User: The target is a lipid/polyisoprenoid-binding YceI-like domain-containing protein from Campylobacterales: MKKLLITLLMSLPLLAGNLQLKEGFVAAHTEMLMDSTIDPLNTALQADISIQADDITSLSGKFWIEMNLFSSDNKDRDEHMHDATEVSKYPLATYTLSKVTKLRGDNEYKIEGTLNFFSQSKPFSTRSEITLEKGILTINATSMIKVSDYGLDMPCILFMCVRDEVDLFIKAVLVQ

The starting design is a 71-residue minibinder: GLSEEEVLKLLEGLIFVIAGVDDAAREEALADIQRILDEYPEYFEPGEPVPARYRDSNGNRYERRFYRPAQ

How does it sit?

Model: The binder's first helix lies against target loops around Met34 and Ile157, with its Phe16 reaching the target's helical Arg77 and His80. A binder strand pairs with the backbone of target Cys156 and Leu158, while binder Arg55 and Arg61 form salt bridges with target Asp153. All structures and binding changes here are computed, not measured.

User: Leucine in place of Ile15 would impair recognition of the target. True?

Model: True, recognition is predicted to suffer. Ile15 nestles among target Met32, Pro155, Cys156, Ile157 and Met160, and the mutant has no reliable pose. Leucine is equally hydrophobic, so its different branching may matter in this sequence.

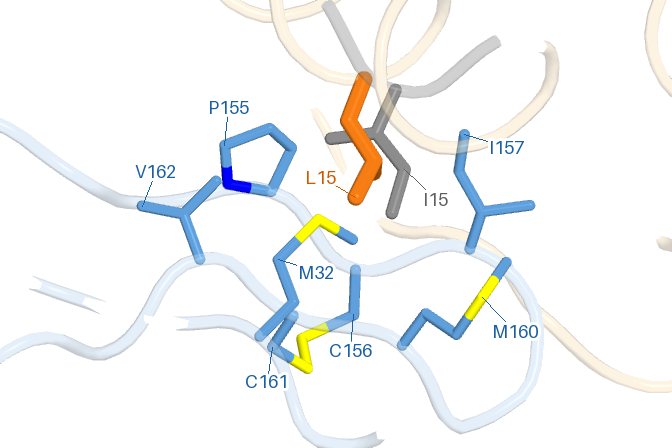
Leucine replacing Ile15 near target Met32, Ile157 and Met160, with the old side chain gray, the new orange and target residues blue. Here and below, any dashes link polar atoms that lie close in one sampled model; a bond that most other predictions lack is treated as absent in the text.

User: Suppose alanine goes in place of Val17. What happens to binding?

Model: Probably little change. Either side chain only grazes target His80. The change is not kept.

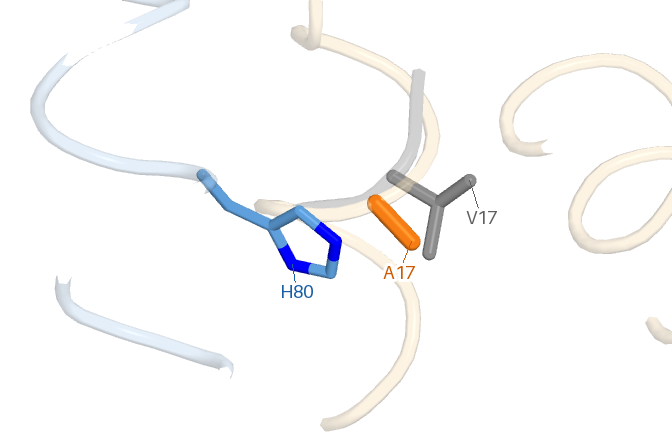
Alanine replacing Val17 beside target His80.

User: Do leucine in place of Ile15 and alanine in place of Val17 together weaken the interaction?

Model: No, it is predicted to tighten. Leu15 trades target Met32 and Met160 for Cys161 and Val162, and Ala17 rests against His80. Binder Val21 gains a backbone hydrogen bond to target Asp83. Neither change helps alone, so perhaps the smaller alanine lets the helix settle where leucine fits. Both enter the parent sequence.

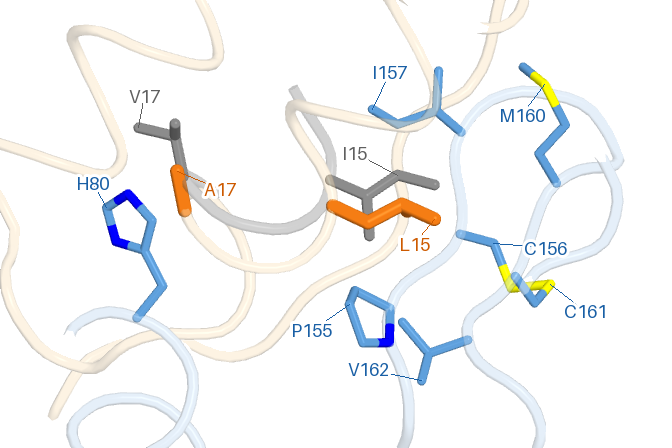
Leu15 and Ala17 replacing isoleucine and valine near target His80, Cys161 and Val162.

User: Identify the impact of valine in place of Ala17 with proline in place of Val21.

Model: Predicted binding strength drops sharply, and no convincing pose emerges. This restores the unfavorable Leu15 and Val17 pairing. Proline also lacks a backbone NH and may distort the binder loop that meets target Asp83 and Glu86.

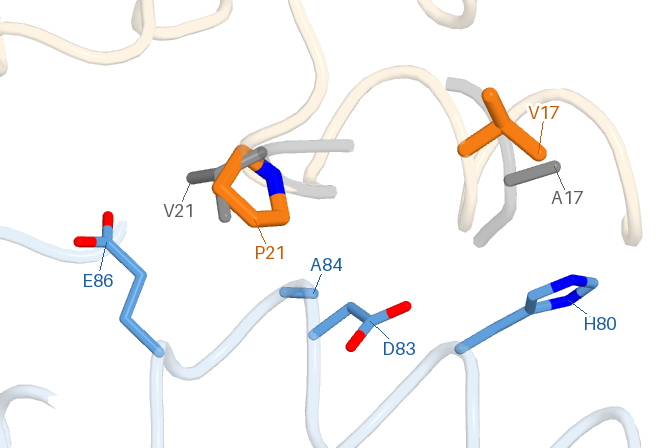
Val17 and Pro21 replacing alanine and valine near target His80, Asp83 and Glu86.

User: With alanine in place of Glu5, how well does it bind?

Model: Probably far less well. Glu5 leans on target Met34, and the mutant cannot be placed with confidence. That peripheral contact hardly explains so large a drop.

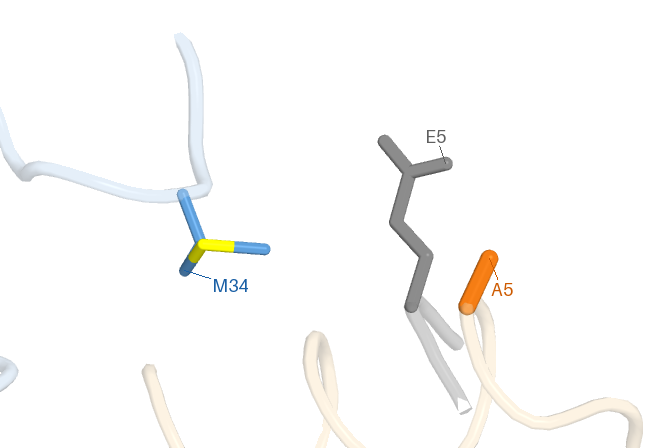
Alanine replacing Glu5 near target Met34, overlaid on the parent's pose.

User: Report the expected outcome of glycine in place of Pro51.

Model: Likely much impaired relative to the parent sequence, with no dependable pose. Pro51 lies against target Leu158 and hydrogen-bonds to it, backbone to backbone. Glycine removes the ring and probably loosens that strand.

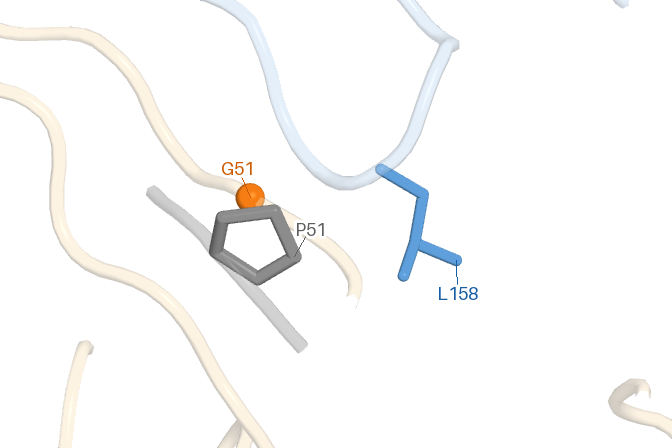
Glycine replacing Pro51 beside target Leu158.

User: Methionine in place of Leu14 with glutamate in place of Asp22 would impair recognition. True?

Model: True, severely, and the predicted pose becomes uncertain. Leu14 only brushes target Ile157, while Asp22's backbone bonds to target Asp83. A longer acid might disturb that loop, but the two effects cannot be separated.

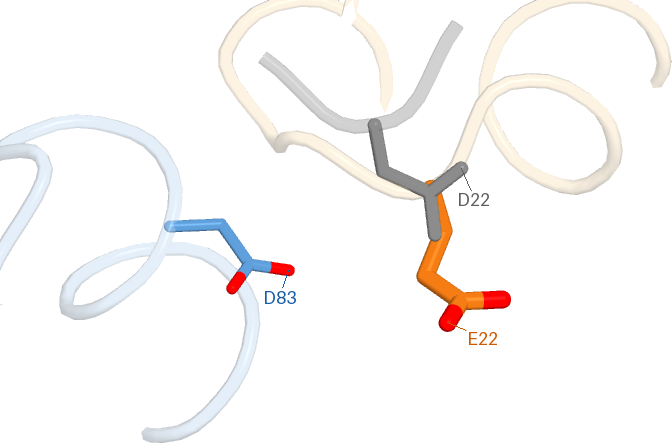
Glutamate replacing Asp22 near target Asp83.

User: Suppose tryptophan goes in place of Ile18. What happens?

Model: Binding would probably weaken greatly. Ile18 fits against target Pro155 and Ile157, whereas the mutant finds no clear pose. The indole ring is plausibly too bulky there.

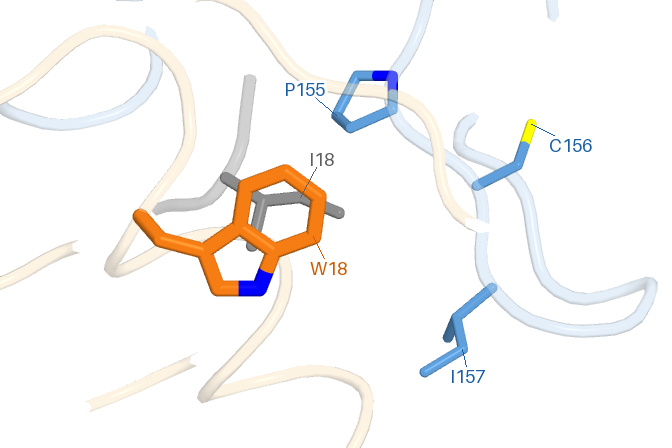
Tryptophan replacing Ile18 near target Pro155 and Ile157.

User: Do histidine in place of Phe16 and aspartate in place of Ala52 weaken the interaction?

Model: Yes, heavily in the prediction, leaving no trustworthy pose. Phe16 fills a site lined by target Met32, Ile38, Arg77, His80, Met81 and Val162, which a smaller, polar ring may fill poorly. Aspartate puts charge near target Cys156 and Ile157. Either could be responsible.

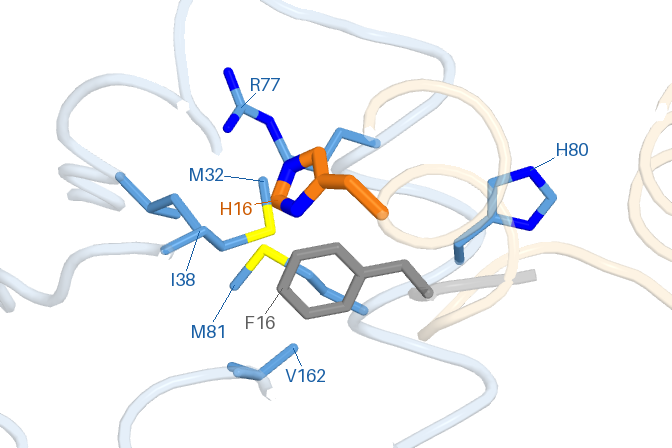
Histidine replacing Phe16 among target Met32, Ile38, His80 and Met81, overlaid on the parent's pose.

User: Identify the impact of leucines in place of Ala19 and Ala52.

Model: Computed binding strength falls steeply, and placement is unreliable. Ala19 sits against target Pro155, and Ala52 skims Cys156 and Ile157. Either leucine could crowd that loop.

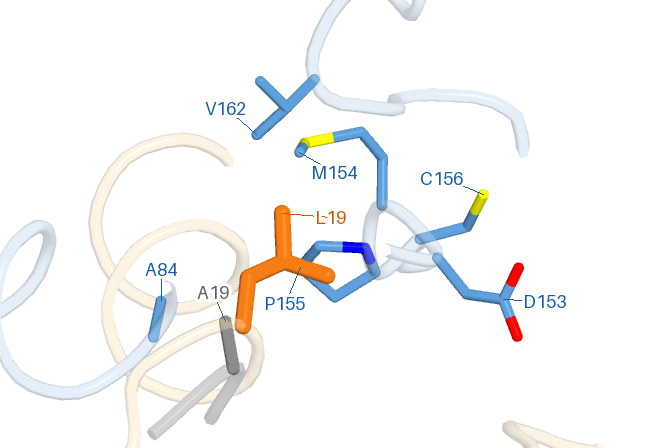
Leucine replacing Ala19 near target Ala84 and Pro155, overlaid on the parent's pose.

User: With alanine in place of Glu5 and valine in place of Leu37, how well does it bind?

Model: Probably better than before. Ala5 keeps only a faint touch on target Met34, and neither residue at binder position 37 steadily contacts the target. Since Ala5 alone fares badly, Val37 may act through the binder's own packing, though the contacts do not explain it. Both are carried forward.

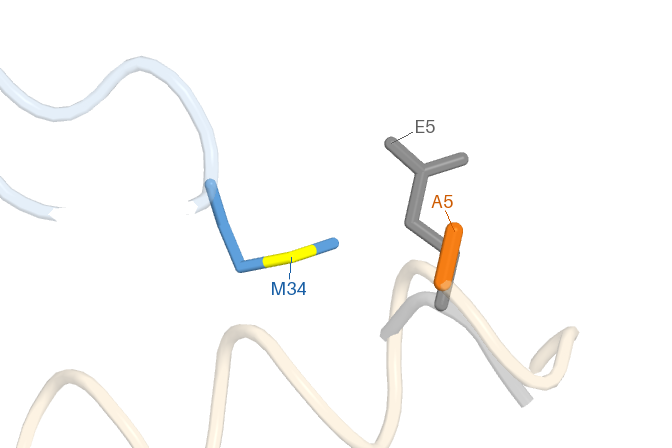
Alanine replacing Glu5 beside target Met34.

User: Report the expected outcome of valine in place of Ala52.

Model: Likely far below the parent sequence, without a credible pose. Even this modest enlargement beside target Cys156 and Ile157 is disfavored, suggesting little room. Position 52 could therefore account for the earlier aspartate and leucine double mutants too.

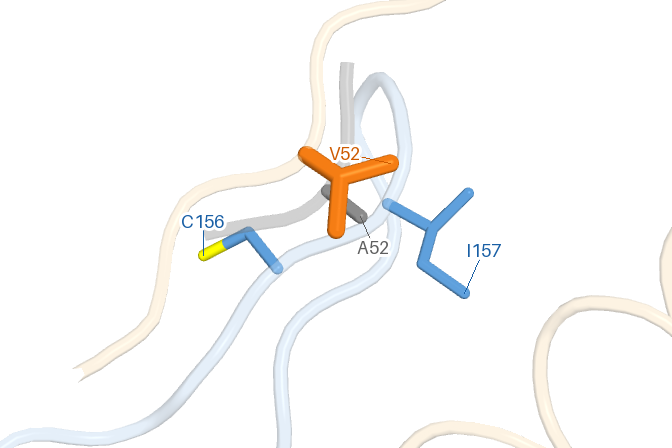
Valine replacing Ala52 near target Cys156 and Ile157.

User: Valine in place of Tyr62 would impair recognition. True?

Model: Not true; predicted recognition improves. Neither residue has a lasting target contact, so the effect seems indirect. Binder Arg55 switches its salt bridge from target Glu86 to Asp153, and Leu15 picks up target Met160. Val62 joins the parent sequence.

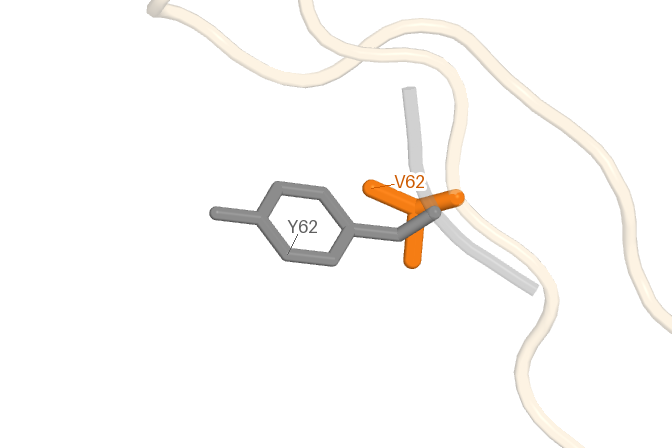
Valine replacing Tyr62, with no target residue close enough to draw.

User: Suppose aspartate goes in place of Glu12. What happens?

Model: Binding would probably weaken. Glu12 hydrogen-bonds to target Ser36 and the backbone of Leu33 and Met34. Aspartate still touches Met32 and Met34 but keeps only the bond to Met34, apparently lacking the reach.

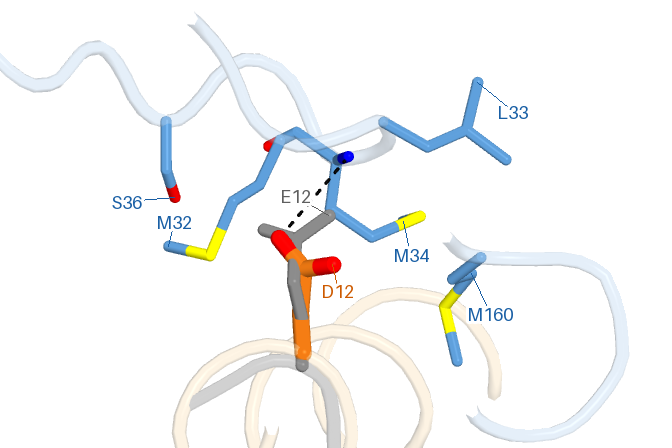
Aspartate replacing Glu12 near target Leu33, Met34 and Ser36.

User: Does tyrosine in place of Leu14 weaken the interaction?

Model: No, the modelled interaction tightens, and Tyr14 is kept. Like leucine, it just brushes target Ile157, so the contacts leave the gain unexplained.

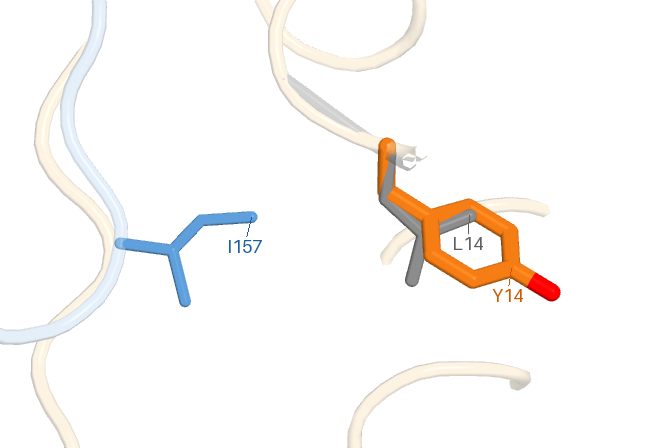
Tyrosine replacing Leu14 near target Ile157.

User: Identify the impact of glutamine in place of Leu15 with lysine in place of Tyr54.

Model: Predicted binding strength decreases greatly, with no settled pose. Leu15 is now enclosed by target Met32, Pro155 to Ile157 and Met160 to Val162, a greasy setting that should suit an amide poorly. Tyr54 only grazes target Pro155, but its replacement may also contribute.

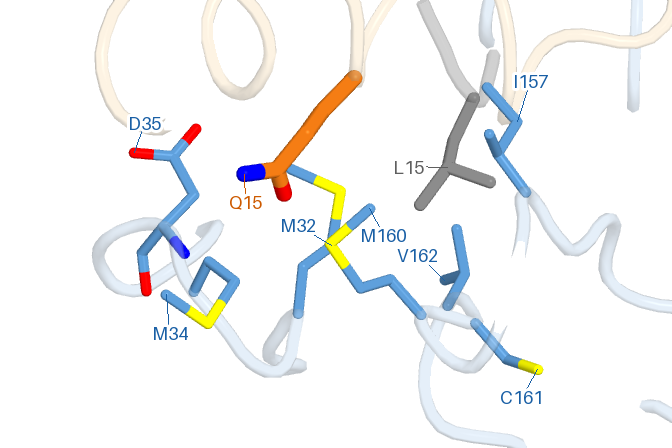
Glutamine replacing Leu15 near target Met32, Ile157 and Met160, overlaid on the parent's pose.

User: With methionine in place of Leu15, how well does it bind?

Model: Probably about as well. Flexible, nonpolar methionine meets the same target residues, and binder Arg53 adds a contact with target Cys156. Leu15 stays.

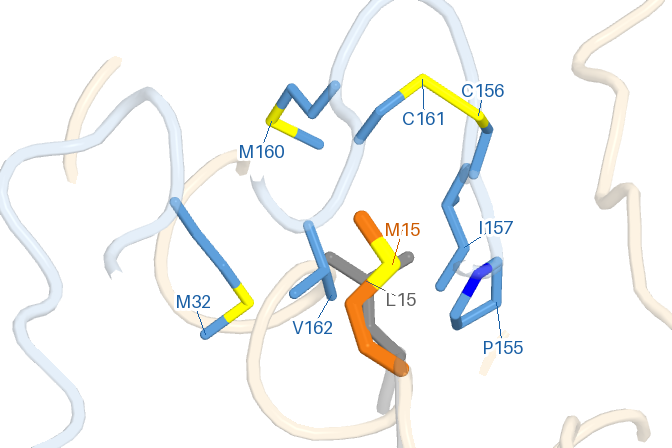
Methionine replacing Leu15 among target Met32, Ile157, Met160 and Val162.

User: Report the expected outcome of arginine in place of Glu28.

Model: Likely comparable to the parent sequence. Neither residue engages the target steadily, which may be why reversing the charge matters little, although binder Ala19 gains a contact with target Ala84. Glu28 stays.

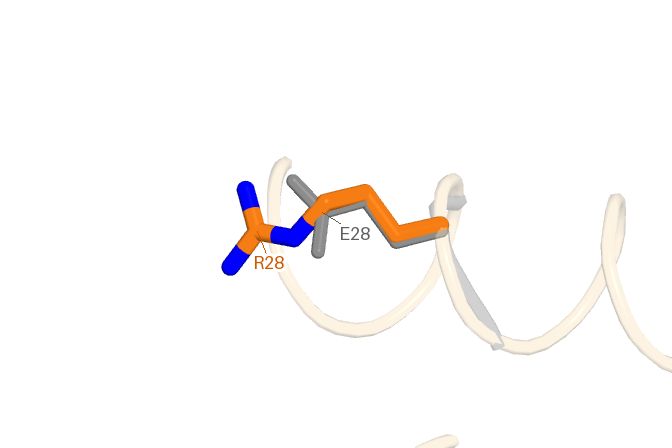
Arginine replacing Glu28, with no target residue close enough to draw.

User: Which design comes out best?

Model: The one carrying Ala5, Tyr14, Leu15, Ala17, Val37 and Val62: GLSEAEVLKLLEGYLFAIAGVDDAAREEALADIQRIVDEYPEYFEPGEPVPARYRDSNGNRVERRFYRPAQ

It is predicted to bind far better than the start, with a confidently modelled interface.

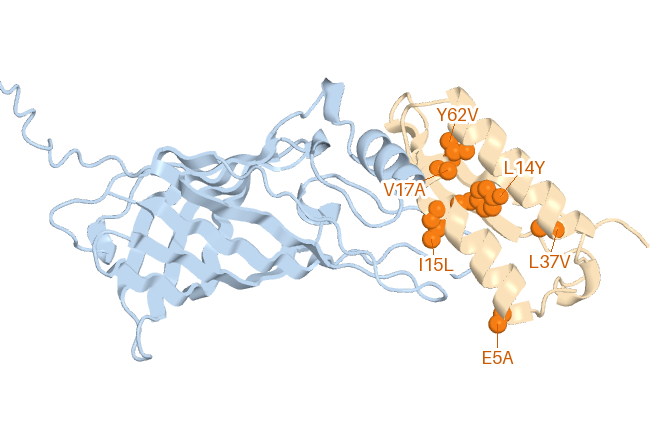
The final complex, target pale blue and binder pale orange, with side chains that differ from the start as orange spheres.

User: What does this target want from a binder?

Model: The predictions favor a nonpolar helix face against the target's Pro155 to Val162 loop: leucine or methionine at binder position 15, paired with Ala17, and isoleucine at 18. Binder position 12 does better with glutamate's reach to the target's Leu33 and Met34 backbone. Pro51 and a small Ala52 suit the strand along target Cys156 to Leu158.

The best model also retains binder Leu8 against target Met34 and Met160, Phe16 against His80 and Met81, Ala19 against Pro155, backbone bonds from Val21 and Asp22 to Asp83, and Arg55 and Arg61 paired with Asp153, though none is tested alone.

The predictions disfavor tryptophan at 18, larger residues at 52, glycine at 51 and aspartate at 12, and less certainly polar residues at 15 or 16. They also favor Tyr14, Val62 and the Ala5 and Val37 pair despite little direct contact, so changes are best judged in the context of the whole binder.